Side-chain substitutions in a minibinder against a bacterial O-methyltransferase

The starting design is a 94-residue minibinder that lays its first two helices against a mostly helical patch of a bacterial O-methyltransferase. All structures and binding changes here are computed predictions, not lab measurements.

Target sequence: MMDHLSKNEWRDVEDFLSEVVIKADPALLAVSPAAEAAGMPAIEVAPTAGKFLMLLAKISGAKKVLEIGTLAGYSTIWLARGIPADGSVLTCEFLPEHAAVARKNLDRAGVGEKVEIRVGAALDTLAGLTGPFDFIFIDADKGNNVNYL

Starting binder: MKKKKKYRKILEILRKAFPELAKEMQKVFKVDKEDVEDFLLLLMFALLRKNKGGGSEPNSKDTKDAYKEVKKEVYKLIKRKKKKKKDDDDDDDD

In silico complex, binder last:
């Protein structure tokens, strides 16, 4: 029998939740391969966490979203889908090559017009921002905590 | 698999447990039924995972506790939204 299943208990839950709530989406599925091809770390949020972000944005009525930590744009796509057509996501990324990958993924997903990527050190980027933002997502630890609205 | 059948049965019980809350969420937040159901399911399992510390499968008590916490958190969101709407409709803003 599979003697190592105890460490995978929550993977089974994640698989189940994904089957129930995540529909096949070529644009989202392309994000991880594009990141890998560009030599980026494989640190995307789980699909269910991404959808949870979208649903939080929808339920909160968010229109102007700030994201810290763009990476390849996976969570950015979900956030952009959770806001109205006249809404916007401002996402901050330190590395231009990561931002370039994210831009391609966002455009492939059809949300590129909603998203502005600011490249630079976090403090310089934040100092130049014009608020207010009604939803903020910070992925500084590669965690899955959504701390603020 | 047999584990997925167990989780599906839990899902059906949760759908029956939240019908009035789900209707109110749809009205208050102007989101469709599918989004509300997905949100409640994801919220419930996020709370189950947080409360268990990631090491054990949830049991019936954990599920009941998570259910109560889901209702508590959602009613907070509903109250906050209704307070903002009341302030907009009250003469305070007029």
């Amino acid at each position: 029998m599979m003697d190592h299943l105890s460490k995978n208990e929550w993977r089974d839950v994640e698989d189940f939740l994904s089957e129930v709530v995540i529909k096949a989406d070529p644009a989202l599925l392309a994000v991880s391969p594009a990141a890998e091809a560009a030599g980026m770390p494989a640190i995307e949020v789980a699909p269910t966490a991404g959808k949870f972000l979208m649903l939080l944005a929808k339920i909160s009525g968010a229109k102007k979203v700030l994201e810290i930590g763009t990476l390849a744009g996976y969570s950015t796509i979900w956030l952009a889908r959770g806001i109205p057509a006249d809404g916007s996501v401002l996402t901050c990324e330190f590395l231009p090559e990561h931002a370039a990958v994210a831009r391609k993924n966002l455009d492939r997903a059809g949300v590129g017009e909603k998203v502005e990527i600011r490249v630079g050190a976090a403090l310089d980027t934040l100092a130049g921002l014009t608020g207010p933002f009604d939803f903020i997502f910070i992925d500084a630890d590669k965690g899955n905590n959504v701390n603020y609205l | 698999m047999k584990k997925k059948k167990k989780y599906r049965k839990i899902l059906e019980i949760l759908r029956k447990a939240f019908p009035e809350l789900a209707k109110e969420m749809q009205k208050v937040f102007k989101v469709d039924k599918e989004d509300v159901e997905d949100f409640l399911l994801l919220l419930m399992f996020a709370l189950l995972r947080k409360n268990k510390g990631g090491g054990s499968e949830p049991n019936s008590k954990d599920t009941k506790d998570a259910y109560k916490e889901v209702k508590k958190e959602v009613y907070k969101l509903i109250k906050r939204k209704k307070k903002k709407k009341k302030d907009d409709d009250d003469d305070d803003d007029d």

On binder helix 1, Y7 and L11 meet the target around F16. On helix 2, F39 covers target F52, L55, L56 and I59, while binder L42 sits between target L17 and F52. Binder E34, D35 and D38 form salt bridges with target K23, K58 and K51, respectively. Substitutions always refer to the binder, and each mutant is built on, and compared with, the best design so far.

Once Y7I/L11M/M25Y is introduced, the predicted interaction weakens sharply. Binder Y7 lies across target D12, V13 and F16, whereas the smaller I7 reaches only V20 in a shifted pose. Neither M11 nor Y25 holds a steady contact, so weaker anchoring of helix 1 is a plausible cause.

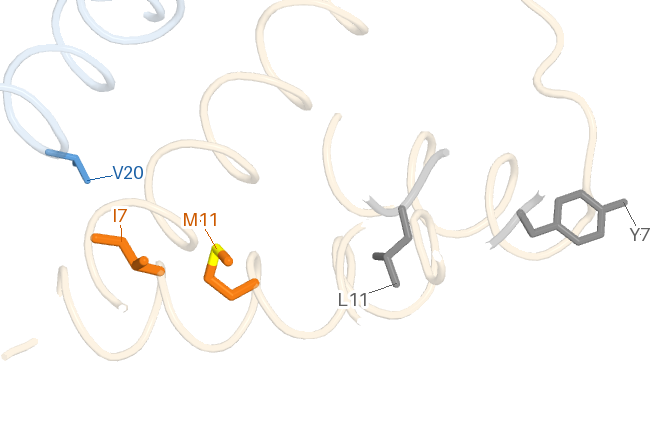
Y7I/L11M near target V20, with the old binder overlaid on the new pose, old side chains gray, new ones orange and target residues blue. In every panel, a dashed line is a polar contact in that particular model; a bond that most other predictions lack is treated as absent in the text.

Introduce Y7F/K52G and what you get is a steep decline in predicted binding. The binder shifts, F7 meets target F16 and V20 while leaving D12 and V13, and binder L11 loses its packing. G52 only grazes the target, though glycine could loosen helix 2.

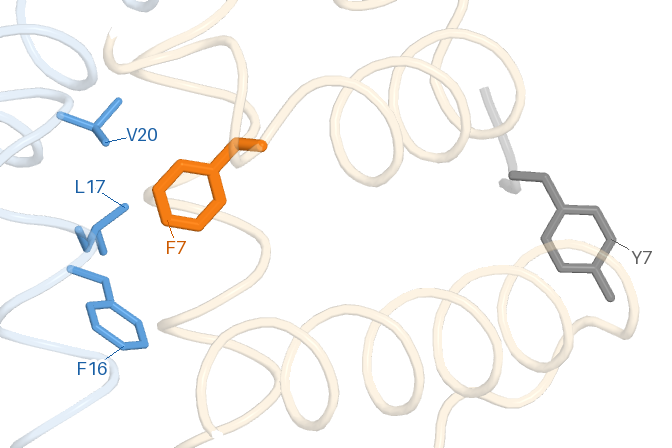
Y7F beside target F16, L17 and V20, with the old binder overlaid on the new pose.

Given L11W/D35W/G54I, the model expects greatly diminished binding. It finds no reliable placement, so there are no new contacts to interpret. Tryptophan cannot keep the salt bridge from binder D35 to target K58, and three larger side chains may be hard to accommodate.

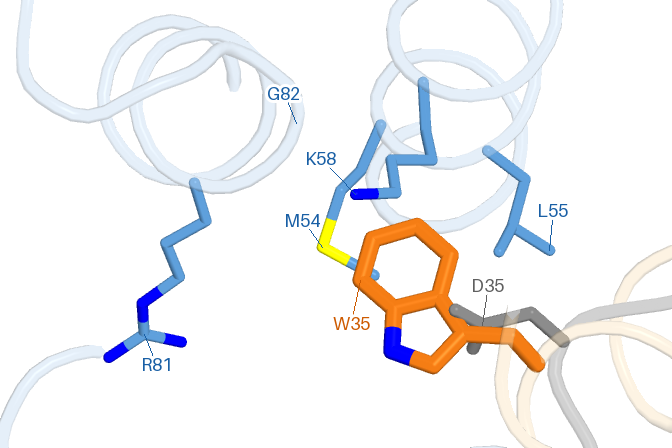
D35W with target M54, L55 and K58.

As a result of F39D/E57T, much of the predicted affinity is lost, and the binder's position becomes uncertain. Aspartate would put a charge where binder F39 covers target F52, L55, L56 and I59. Burying it there is probably costly, although E57T may contribute.

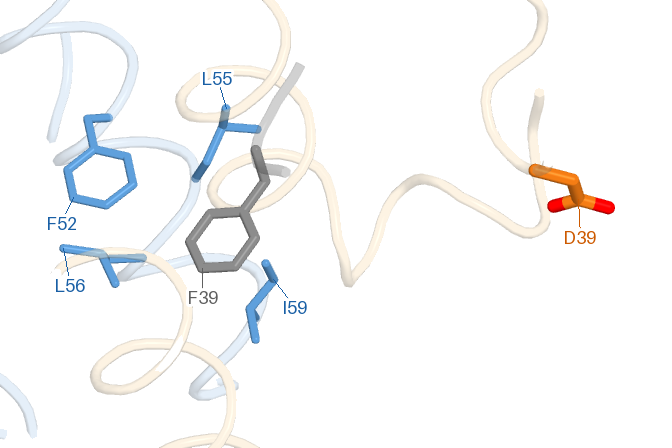
F39D overlaid on the earlier pose, with target F52, L55, L56 and I59.

Assuming the binder acquires Y7F/D35E, the complex is predicted to be far less stable. E35 keeps the bridge to target K58, but the pose moves, F7 leaves target D12 and V13, and binder K3 and K4 lose their salt bridges. That suggests the trouble lies along helix 1.

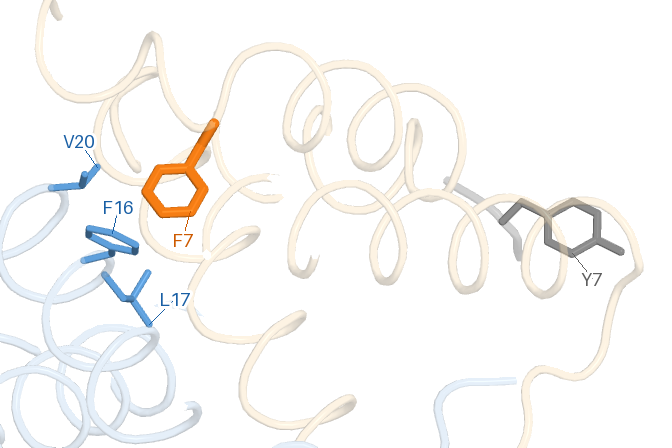
Y7F with target F16, L17 and V20, the old binder superimposed on the new pose.

In the model, A46I/E57P renders the binder stickier toward the target. Where A46 has no steady contact, I46 reaches target F52. Binder E57 has a backbone hydrogen bond to target E9 but also puts two negative charges close together; P57 instead rests against target S6, K7 and W10 as the pose adjusts. Added hydrophobic packing and reduced repulsion may both help, and both substitutions carry forward.

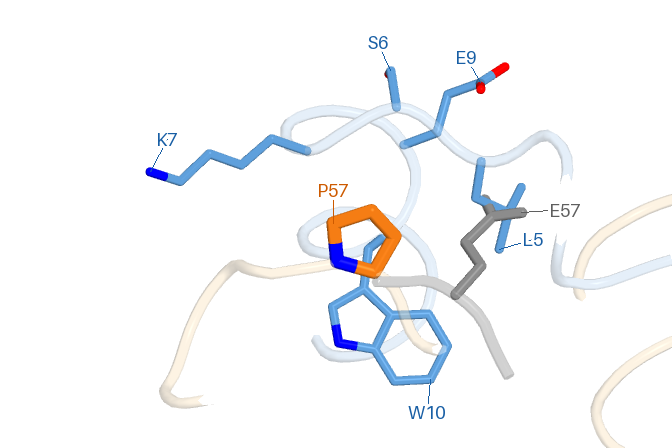
E57P beside target S6, K7, E9 and W10.

Once L42I/F45Y is introduced, the modelled interaction weakens. Y45 gains a hydrogen bond to target E14 but gives up V13, while I42 trades target L17 and T48 for V21. Isoleucine branches closer to the backbone than leucine and may fit this spot less well. The new hydrogen bond apparently does not make up the difference.

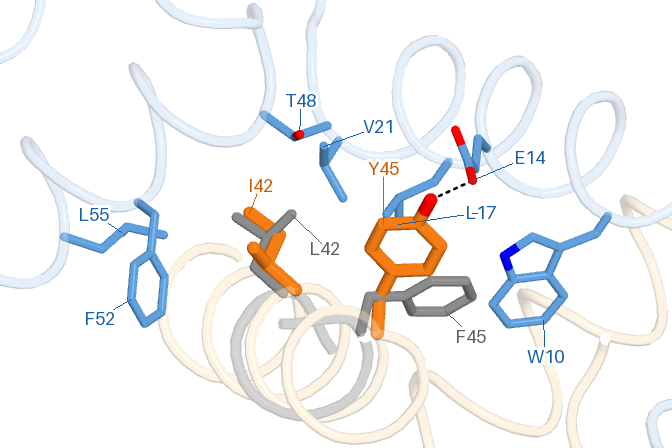
L42I/F45Y among target W10, E14, L17, V21 and F52.

Introduce K4R/P58F and you get essentially no shift in predicted binding. Like lysine, R4 lies against target F16 and pairs with E19. F58 loses the proline's contact with target W10, but binder R49 picks up that ring as the pose moves, perhaps compensating. This mutant is not kept.

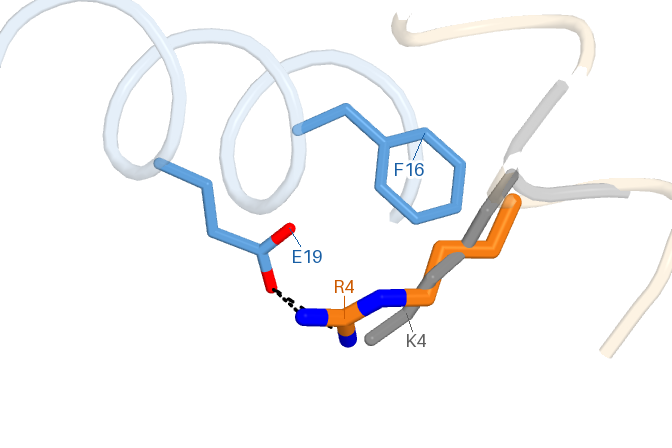
K4R with target F16 and E19.

Given K4R/P19S/D35E, the model expects improved binding. The longer E35 retains the salt bridge to target K58 and now also packs against it. R4 keeps the lysine's partners, and S19 makes no steady contact. Elsewhere, binder I10 gains target L5 and V13, and binder M25 gains target I59. No single substitution can take the credit, and all three join the best design so far.

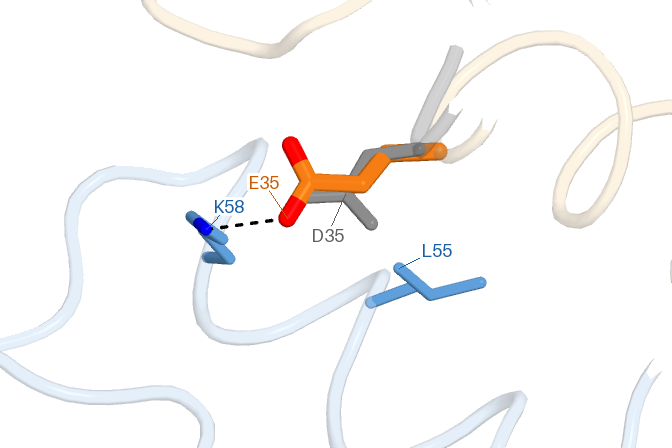
D35E beside target L55 and K58.

As a result of R8K/L42I/K52G, predicted affinity drops. K8 still touches target F16, and G52 gives up only a glancing contact with target K7. I42 again swaps target L17 and T48 for V21. The same swap in two weaker mutants suggests a preference for leucine, though neither isolates it.

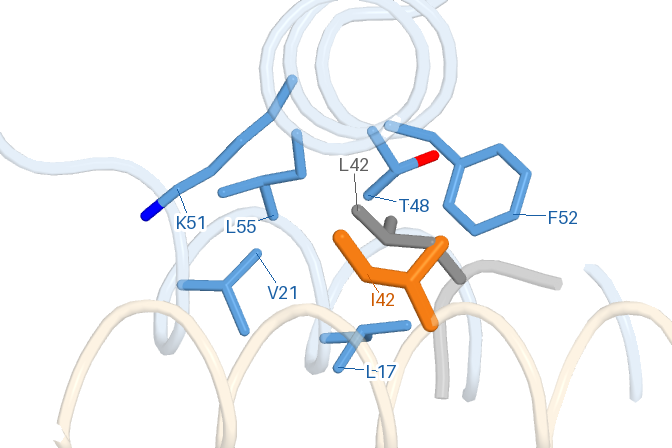
L42I among target L17, V21, T48, K51 and F52.

Assuming the binder acquires R4H/L11N, the complex is expected to be less stable. H4, shorter and mostly uncharged, loses the bridge to target E19 and only brushes F16. N11 keeps target F16 but loses L17, and a polar amide probably suits that hydrophobic surface poorly.

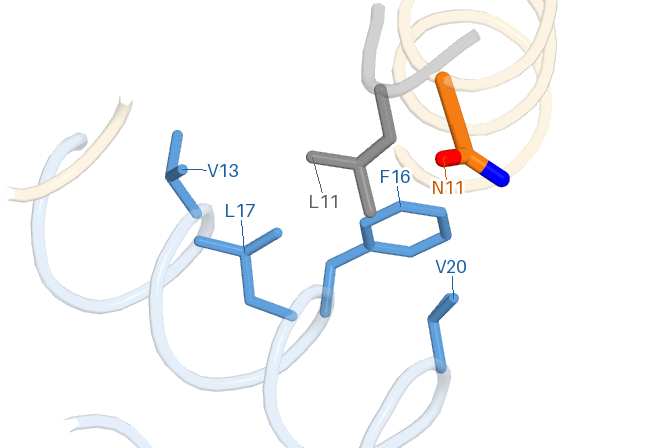
L11N with target V13, F16, L17 and V20.

By prediction, Y7F/N59D makes the binder much less sticky. In the best design so far, Y7 hydrogen-bonds to target D12; F7 lacks the hydroxyl and keeps only V13 and F16. D59 puts an acid at a position that previously skims target D3, so charge repulsion could also play a part.

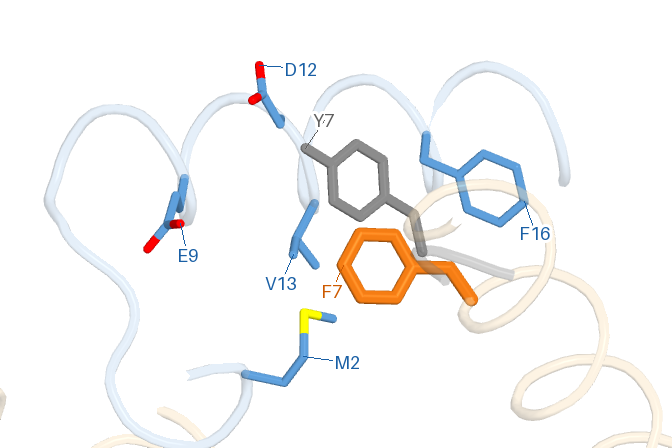
Y7F near target D12, V13 and F16.

Once Y7F/D38S/K68R is introduced, the predicted interaction stays about the same, and the mutant is not kept. The hydrogen bond to target D12 goes, but F7 packs more broadly, adding target L5 and E9. S38 holds target V21 without the bridge to K51, and R68 has no steady contact. Wider packing may offset the polar losses, so phenylalanine at position 7 can be tolerated in some combinations.

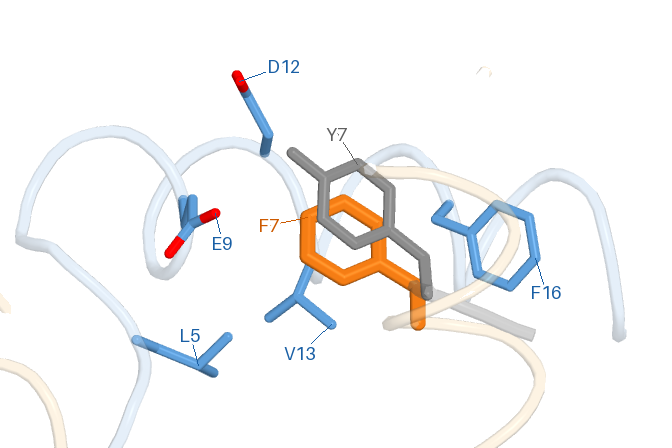
Y7F among target L5, E9, D12, V13 and F16.

Introduce Y7R/E34K/F39V and the result is a large decline in computed binding. R7 keeps the tyrosine's packing partners but not its hydrogen bond. K34 reverses a charge and loses the bridge to target K23, while the smaller V39 no longer reaches target L56. Binder D38 also loses its bridge to target K51, so the damage probably has several sources.

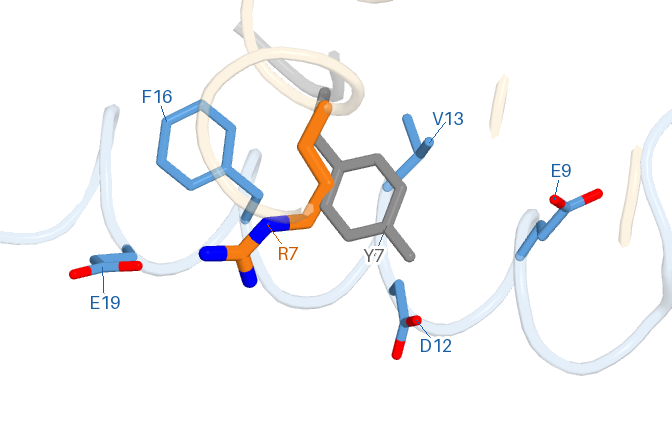
Y7R beside target D12, V13 and F16.

Given L42Y/P58W/R80I, the model expects severely diminished binding and cannot place the binder with confidence. Binder L42 is surrounded by target L17, T48, K51 and F52, where tyrosine may simply be too large. Replacing P58 could also reshape the loop beside target W10, but no contacts are available to check either idea.

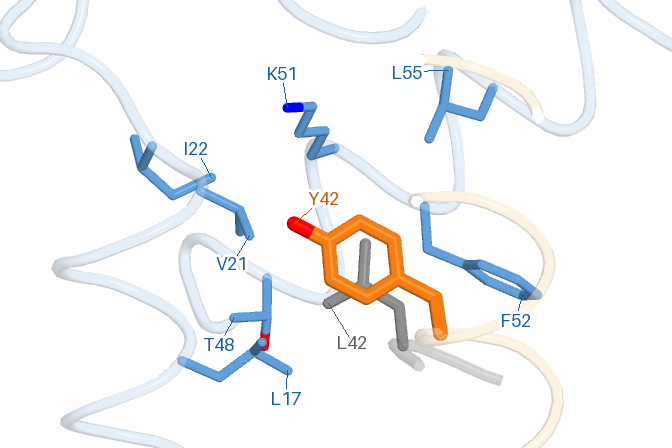
L42Y with target L17, V21, T48, K51 and F52.

As a result of Y7F/L11W/D38F, predicted affinity falls a long way. W11 adds target V20, yet binder L41 and L42 both lose target L17, as if the larger ring displaces them. F7 drops the hydrogen bond to target D12, and F38 touches target K51 without being able to pair with its charge.

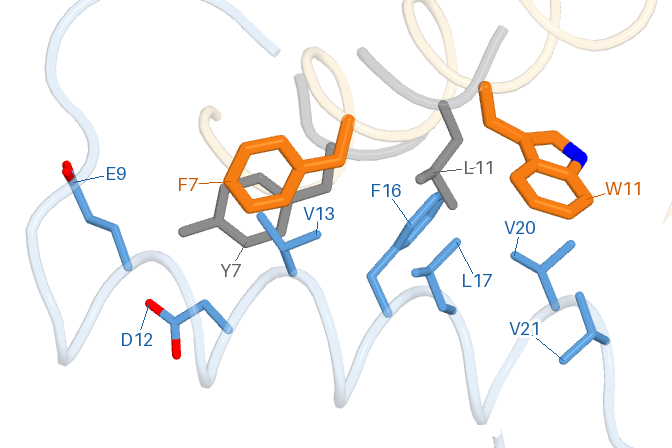
Y7F/L11W with target D12, V13, F16, L17 and V20.

Assuming the binder acquires F39H/L77M, the modelled complex is less stable. H39 touches the same residues as F39, so its contacts alone do not explain this, although a more polar ring probably suits the hydrophobic patch less well. M77 also moves from target L56 to I59, and binder V31 loses target K58.

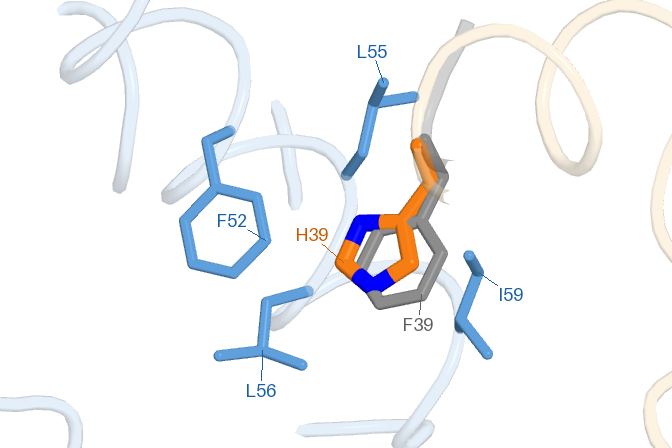
F39H against target F52, L55, L56 and I59.

The best design overall carries K4R/P19S/D35E/A46I/E57P. It is predicted to bind better than the starting design, with a confidently modelled interface.

Final binder: MKKRKKYRKILEILRKAFSELAKEMQKVFKVDKEEVEDFLLLLMFILLRKNKGGGSPPNSKDTKDAYKEVKKEVYKLIKRKKKKKKDDDDDDDD

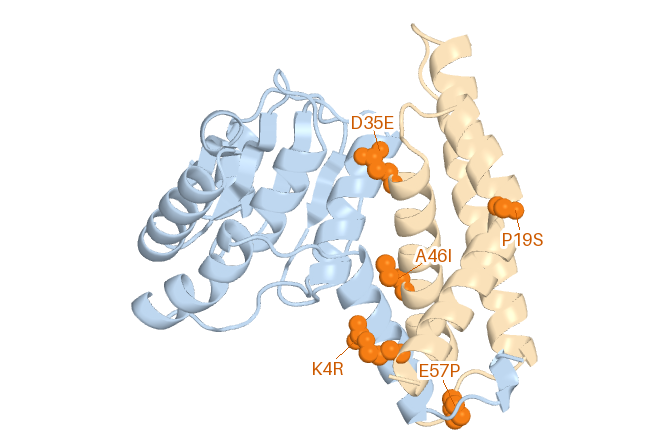
The final complex, with the target pale blue, the binder pale orange and the side chains of K4R/P19S/D35E/A46I/E57P as orange spheres.

The predictions favor a closely fitted hydrophobic core on binder helix 2: F39 against target F52, L55, L56 and I59, leucine at 42, F45 against target W10, V13 and L17, and I46 reaching target F52. On helix 1 they favor leucine at 11 and an aromatic ring at 7, most dependably tyrosine, which can hydrogen-bond to target D12. Around that core, they favor a long positive side chain at binder position 4 for target E19, acids at 34 and 35 for target K23 and K58, and an uncharged proline at 57. The bridge from binder D38 to target K51 appears dispensable in at least one combination.

Because the substitutions come in groups, what to avoid is an inference: polar or small residues at 39, isoleucine or tyrosine at 42, bulky or polar replacements at 11, and a positive charge facing target K23.